The binder, a nanobody, covered a face of β-sheet on a copper-translocating P-type ATPase from Actinobacillus delphinicola, reaching across neighbouring loops to the start of a helix. All structures and outcomes described here were predicted by a computer model, and none was tested experimentally.

Target sequence: MKTTVLKLSELSCGHCVASTKKALEAVPGVVSADVTIDKAIVLGDVDAHALIKAVKDAGYKAQLENDDHTIVLNLSDLSCDHCVGTTKKALEAVPGVSDVQVSLNKAIVKGDASPEALITAVEKAGYKATLASAK

Starting nanobody: QVQLQESGGGLVEAGGSLRLSCLGSGLLSSFNVMGWFRQAPGKEREFVASIFWEYGSTNYADSVKGRFTISRDNAKNTVYLQMSSLKPEDTAVYYCAGFDYYGYEVWGQGTQVTVSS

This is the structural model for those sequences.
Amino acid sequence: MKTTVLKLSELSCGHCVASTKKALEAVPGVVSADVTIDKAIVLGDVDAHALIKAVKDAGYKAQLENDDHTIVLNLSDLSCDHCVGTTKKALEAVPGVSDVQVSLNKAIVKGDASPEALITAVEKAGYKATLASAK
Amino acid sequence: QVQLQESGGGLVEAGGSLRLSCLGSGLLSSFNVMGWFRQAPGKEREFVASIFWEYGSTNYADSVKGRFTISRDNAKNTVYLQMSSLKPEDTAVYYCAGFDYYGYEVWGQGTQVTVSS
């Protein structure tokens, strides 16, 4: 089960938000939805096309939000350039990673890999990571 | 890597109340949405309640609406389910779960709730 994030447009009021939420919740496979004037977050195993269509049929516009995320990890137990290189390789191996920059105390990771997968990869390499931020 | 641990289940008489807790080993704010689900013997697991992390909006299954309240405490890294006016049909194993944008999902081990008539 996953979340799908949609960018919404042409909503103008709280009534539009309520109508959009009802439309999304009516799609088979949707468990719950959170809707604001400019965004929807939908929980469920549902094709994004079906969600976009439901919003369009309700009279509004939706598109998948781009998911090129930047995740910042705090790193510890790195003591040298070898440790930085090992950590960079471990993060690059995670599916969905597009770019990695690593220093002794920080990693900046771009792509669509989850924070949990990145932290696990650092820990398997022998170091410690915690989430500093995710967009 | 985040692990979820439920607590607070037990035996309670019909009409009674329980508060379930879900503690994370890592930041629960890394999830887009947290939820409670339940599974009675011989039945499929069903949705109970959800809380979306960014704005704190909540959703409930029709069967528990008005009786159950999901809430969170960011400082304690914990999500709660306050259950009131409990009925025998609320008897189930209750699971805490977290879901993110990337399709990563984490489930707790579950806590038994038994409502006697």

Residues are numbered sequentially along each chain, without an antibody scheme. Each design was made from the best so far, called the incumbent.

## Design 1: positions 30 and 102

With threonine in place of Ser30 and arginine in place of Tyr102, the predicted binding outlook was neutral. The tyrosine, in CDR3, had rested on the target's His69, Ile71, Asp112, Ser114 and Pro115. Arginine concentrated on Asp112, hydrogen-bonding to its backbone, while the threonine in CDR1 only grazed the target. Neither change was kept.

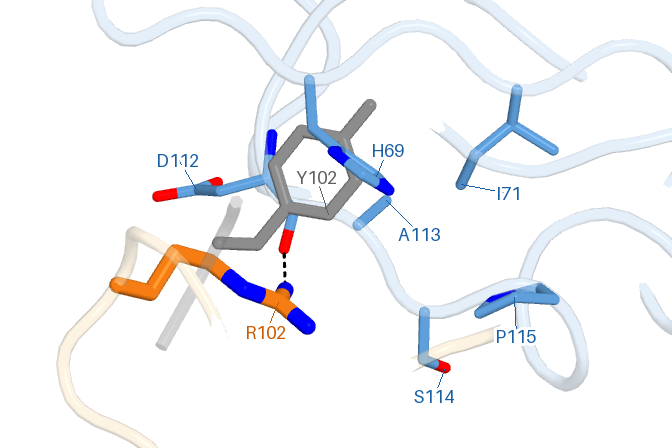
Arginine (orange) in place of Tyr102 (gray), with target residues including His69, Asp112 and Pro115 in blue. The close-ups each come from a single predicted structure, whose polar contacts are dashed; a bond that most other predictions lack is treated as absent in the text.

## Design 2: positions 30 and 102

With glutamate in place of Ser30 and threonine in place of Tyr102, the modelled complex was about equally stable. The nanobody shifted, setting the threonine against the target's Thr70 and Ile108, while the glutamate brushed target Lys106. The aromatic ring seemed dispensable, but the starting design remained the incumbent.

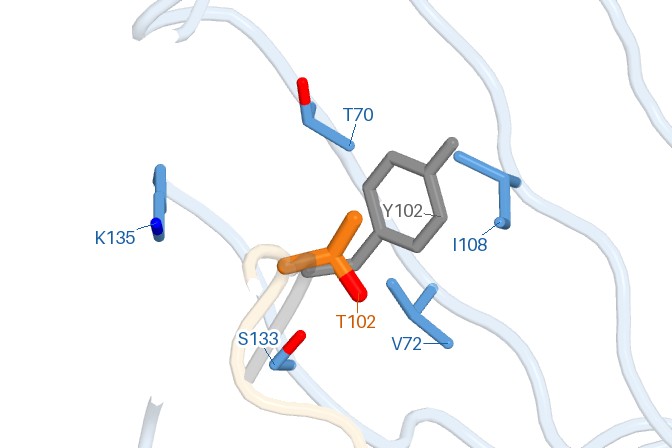
Threonine in place of Tyr102 near target Thr70 and Ile108, with the old binder overlaid on the new pose.

## Design 3: position 101

Arginine in place of Tyr101 was flagged as probably tighter than the incumbent in the prediction. Both residues lay against the target's Val5 and hydrogen-bonded through their backbone to its Thr3. Arginine also reached target Glu65, forming a salt bridge and a hydrogen bond to its backbone. Either the new contacts or the removal of the ring might have helped. The change was carried forward.

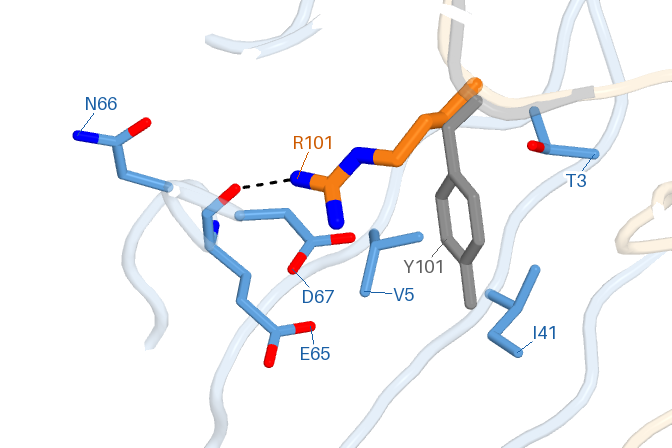
Arginine in place of Tyr101, with target Thr3, Val5 and Glu65.

## Design 4: positions 27 and 33

By the model's reckoning, valine in place of Leu27 and methionine in place of Val33 made about as good a binder as the incumbent. Position 27 had no lasting contact either way. Methionine extended beyond the target's Thr3 to Ile41 and Leu43, but CDR2 lost contacts with target Ser32 and Ala33, perhaps cancelling the gain. The incumbent stayed.

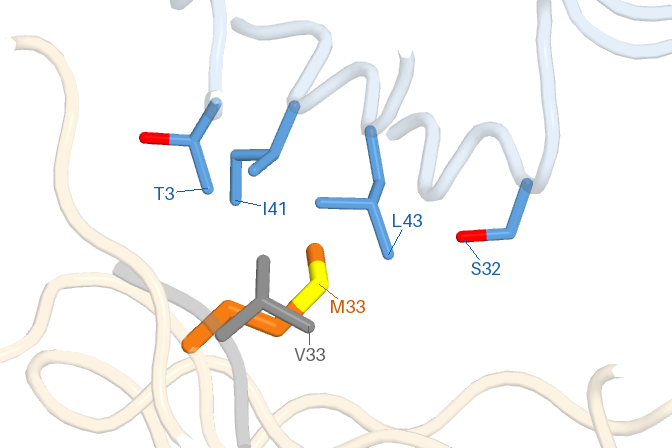
Methionine in place of Val33, with target Thr3, Ile41 and Leu43.

## Design 5: position 102

For histidine in place of Tyr102, the computed binding outlook was likely neutral. The pose shifted, and the smaller ring left the target's Asp112 to Pro115 stretch for Thr70 and Val72. One resting place apparently served as well as the other, and tyrosine was retained.

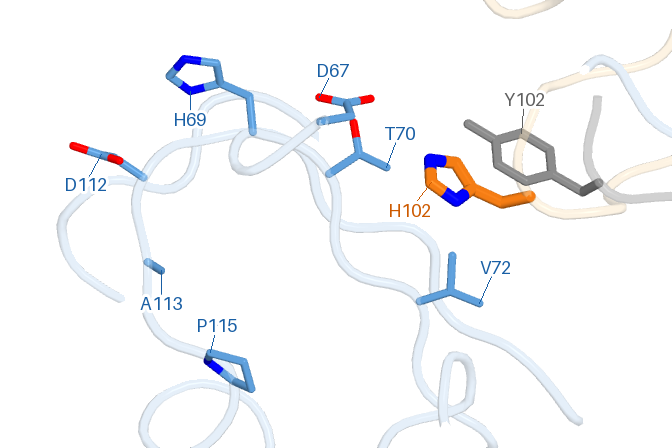
Histidine in place of Tyr102, with target Thr70, Val72 and Asp112.

## Design 6: positions 102 and 104

Following the introduction of methionine in place of Tyr102 and histidine in place of Tyr104, predicted stability was about the same. Methionine kept contact with the target's Asp112 and Ala113 and met His69, while position 104 exchanged target Glu116 for Ser114. Neither change was adopted.

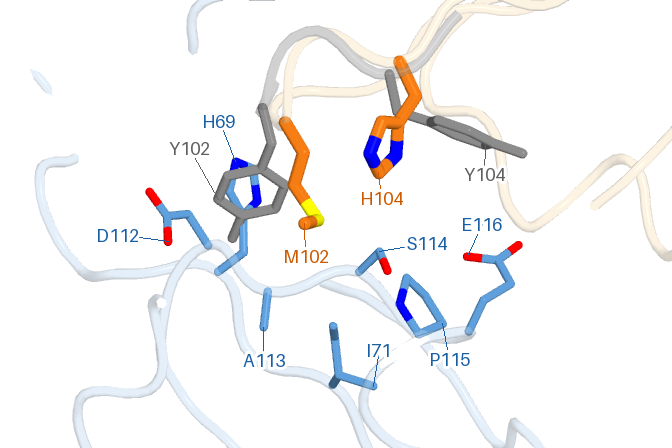
Methionine and histidine in place of Tyr102 and Tyr104, with target His69, Asp112, Ser114 and Glu116.

## Design 7: position 50

The model flagged threonine in place of Ser50 as probably tighter than the incumbent. This CDR2 serine had hydrogen-bonded to Ser32 on the target's sheet. Threonine preserved the bond and also packed against that residue, which gained a hydrogen bond from the binder's Asn59. The extra methyl group plausibly filled a small gap. This design became the incumbent.

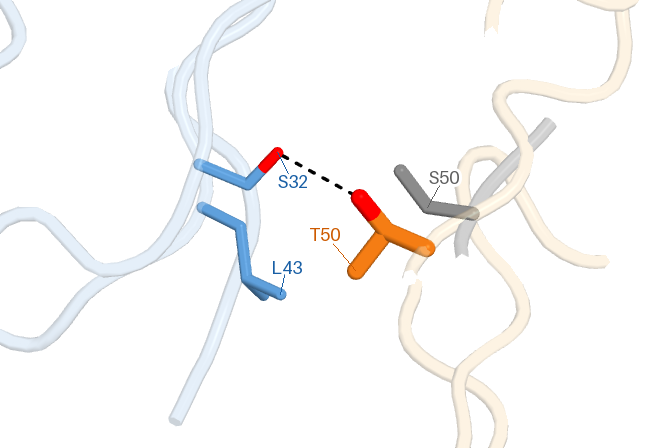
Threonine in place of Ser50, with target Ser32 and Leu43.

## Design 8: position 101

By the model's reckoning, tyrosine in place of Arg101 made a weaker binder than the incumbent. The restored ring settled against the target's Asn66 and His69, giving up Val5 and the salt bridge to Glu65. A hydrogen bond to the Asn66 backbone apparently did not compensate, and arginine stayed.

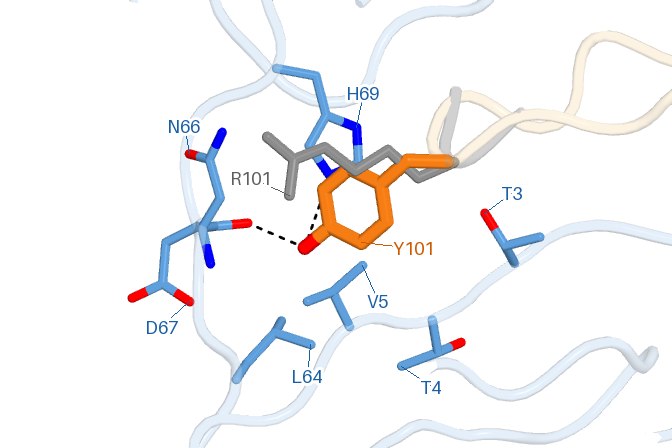
Tyrosine in place of Arg101 near target Val5, Asn66 and His69, with the old binder overlaid on the new pose.

## Design 9: position 50

With tyrosine in place of Thr50, the predicted binding outlook was strongly negative. Threonine had fitted closely against the target's Ser32, whereas the new design could not be placed reliably. Tyrosine also carries a hydroxyl, but its ring was probably too bulky here. Threonine was kept.

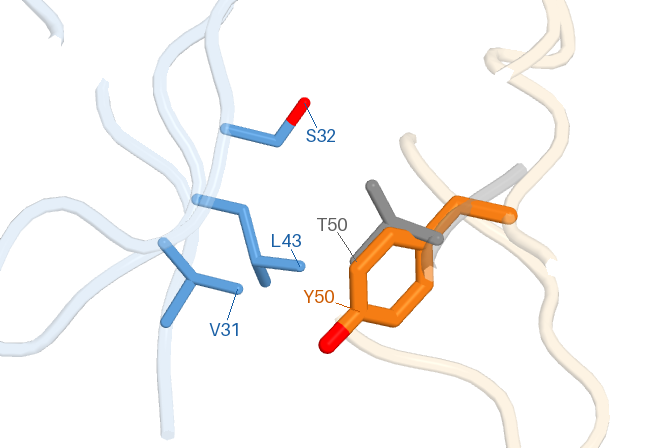
Tyrosine in place of Thr50, with target Val31, Ser32 and Leu43.

## Design 10: positions 100 and 105

With asparagine in place of Asp100 and glutamine in place of Glu105, the computed complex was about equally stable. Position 100 still bonded to the target's Thr3 through its backbone, which needs no side-chain charge. Glutamine lost the hydrogen bond to the backbone of target Met1 at little apparent cost. The incumbent stood.

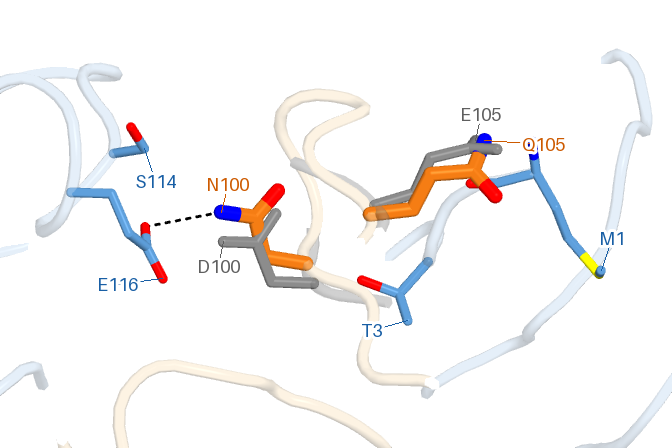
Asparagine and glutamine in place of Asp100 and Glu105, with target Met1, Thr3 and Ser114.

## Design 11: position 99

Lysine in place of Phe99 was flagged by the model as probably far looser. The CDR3 phenylalanine had lain against the target's Met1 and Leu43, and with lysine no dependable arrangement emerged. A charge was probably ill suited to these nonpolar neighbours. The change was discarded.

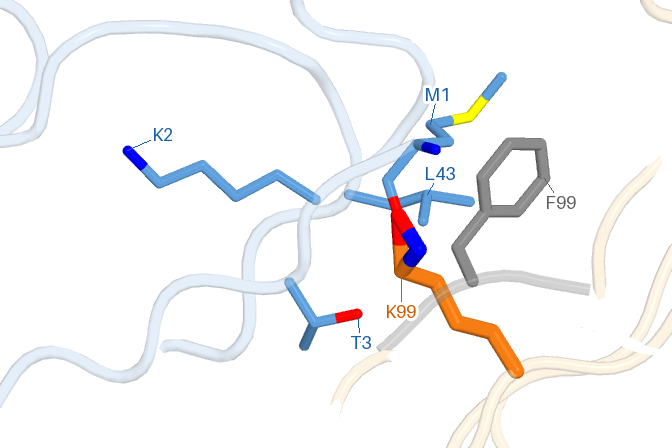
Lysine in place of Phe99, with target Met1, Lys2 and Leu43.

## Design 12: positions 52 and 100

Aspartate in place of Phe52 and glutamate in place of Asp100 made, by the model's reckoning, a much weaker binder. Its position on the target was uncertain. Phenylalanine had covered the target's Ser32, Ala33, Asp34 and Ile41, so aspartate may have both removed packing and repelled Asp34. The two changes were not tested separately, and both were dropped.

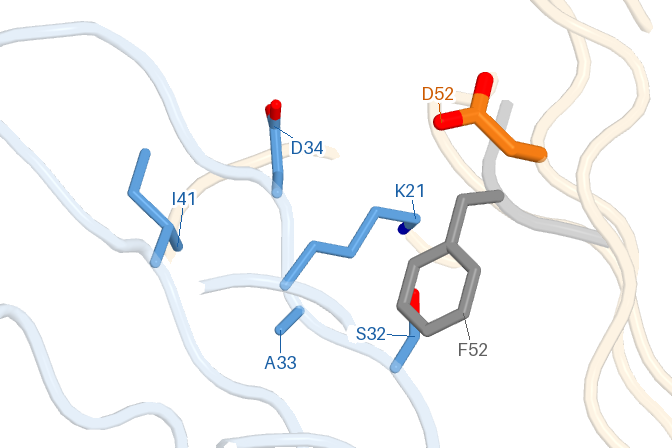
Aspartate in place of Phe52, with target Ser32, Asp34 and Ile41.

## Design 13: positions 99 and 104

For isoleucine in place of Phe99 and valine in place of Tyr104, the expected binding outlook was sharply negative. No convincing complex was found. The incumbent's Tyr104 had no persistent contact, so suspicion fell on losing the ring against target Met1 and Leu43, although the pair could not establish this. Neither was kept.

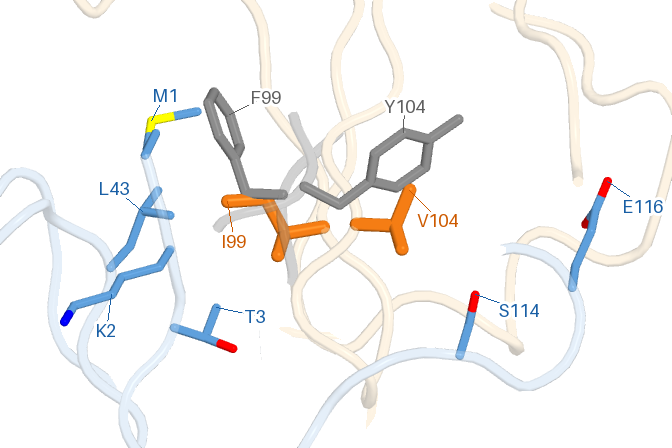
Isoleucine and valine in place of Phe99 and Tyr104, with target Met1, Leu43 and Glu116.

## Design 14: position 99

Following a change to valine in place of Phe99, the modelled complex was less stable. Valine still touched the target's Met1 and Leu43, and added Lys2 and Thr3, but the binder's Asn32 lost its hold on Thr3. The smaller side chain may have reached the surface at the expense of CDR1. Phenylalanine remained.

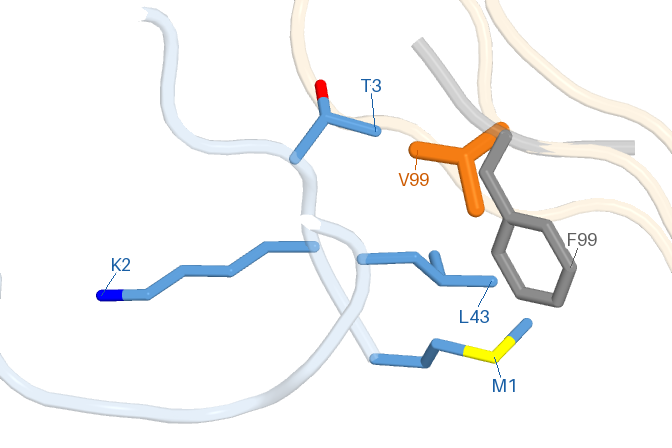
Valine in place of Phe99 near target Met1, Thr3 and Leu43, with the old binder overlaid on the new pose.

## Design 15: positions 33 and 102

The prediction flagged isoleucine in place of Val33 and glutamate in place of Tyr102 as probably much looser. Valine had touched the target's Thr3 and tyrosine had hydrogen-bonded to its His69, but the new design had no trustworthy placement. Glutamate may have been repelled by acidic target residues such as Asp112, though isoleucine could also have contributed. Both were rejected.

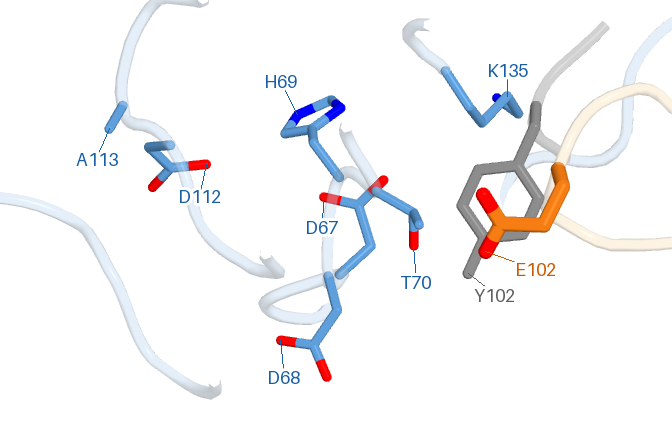
Glutamate in place of Tyr102, with target Asp67, Asp68, His69 and Asp112.

## Design 16: positions 30 and 55

By the model's reckoning, asparagine in place of Ser30 and arginine in place of Tyr55 made a stronger binder. Where serine had lacked a steady partner, asparagine hydrogen-bonded to the target's Glu116. In CDR2, arginine kept tyrosine's contact with target Thr36 and added a salt bridge to Asp34. Either could have supplied the gain, and both were carried forward.

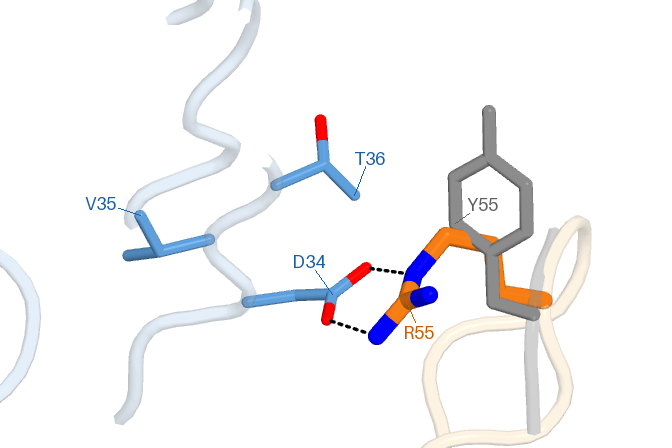
Arginine in place of Tyr55, with target Asp34, Val35 and Thr36.

## Design 17: position 54

With arginine in place of Glu54, the predicted binding outlook was neutral. The CDR2 glutamate had formed a salt bridge with the target's Lys39, while arginine found no regular partner. That bridge apparently contributed little, as is common for ion pairs exposed to water. Glutamate was retained.

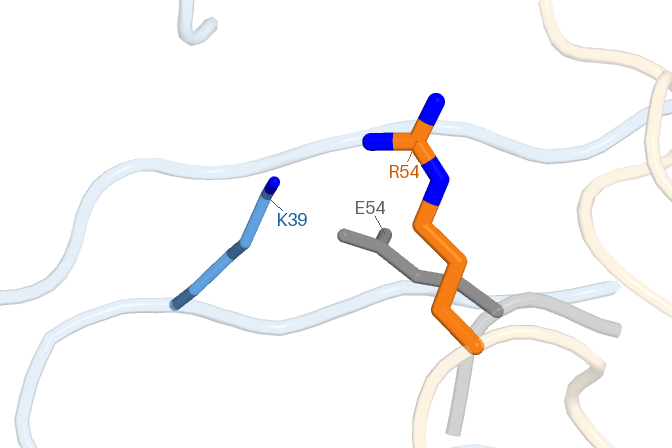
Arginine in place of Glu54, with target Lys39.

## Design 18: position 101

With serine in place of Arg101, the computed complex was about equally stable. Serine kept the backbone hydrogen bond to the target's Thr3 but lost Val5 and the Glu65 salt bridge. The earlier gain at this position may therefore have owed more to removing tyrosine than to adding a charge. The incumbent stayed.

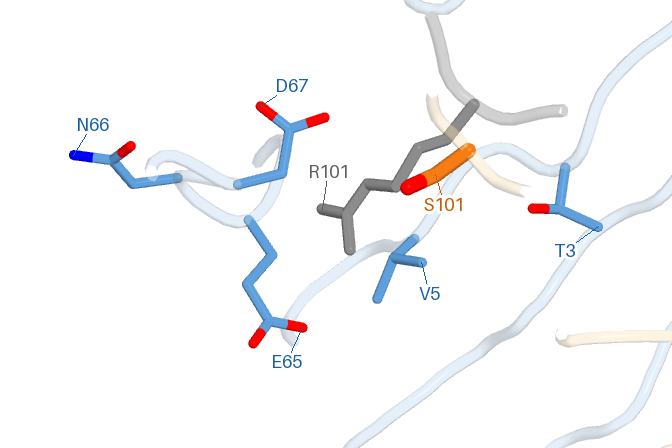
Serine in place of Arg101, with target Thr3, Val5 and Glu65.

## What the target favored

The best design was the sixteenth, carrying Asn30, Thr50, Arg55 and Arg101. It was predicted to bind far better than the starting nanobody, with moderate confidence in the modelled interface.

Final sequence: QVQLQESGGGLVEAGGSLRLSCLGSGLLSNFNVMGWFRQAPGKEREFVATIFWERGSTNYADSVKGRFTISRDNAKNTVYLQMSSLKPEDTAVYYCAGFDRYGYEVWGQGTQVTVSS

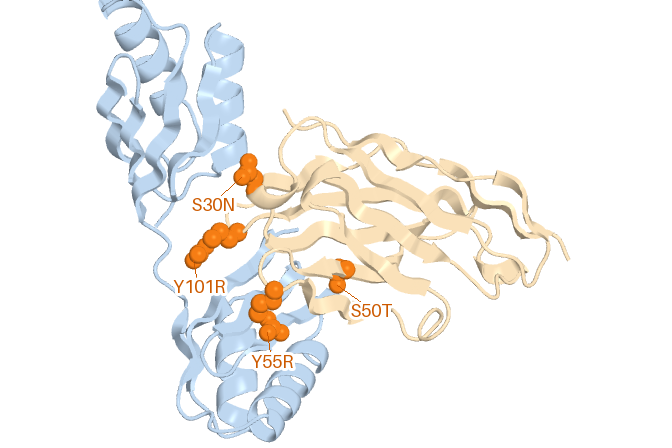
The final complex, with the target pale blue, the binder pale orange and the changed side chains as orange spheres.

The predictions favored an interface carried by CDR2 and CDR3 on the target's sheet. They preferred phenylalanine at binder position 99, against target Met1 and Leu43, and a small hydroxyl-bearing residue at 50, best of all threonine, against target Ser32. Paired changes gave less direct support for phenylalanine at 52, arginine at 55 beside target Asp34, and asparagine at 30 beside target Glu116.

Binder positions 100 and 101 held the target's Thr3 through their backbones and allowed some choice of side chain, with arginine or serine serving at 101. Position 102 accepted varied neutral or positive residues, and the salt bridge at 54 appeared optional. The predictions disfavored a bulky ring at 50, lysine or a smaller branched residue at 99, tyrosine at 101 and, more tentatively, an acid at 52 or 102, where the target presented acids of its own.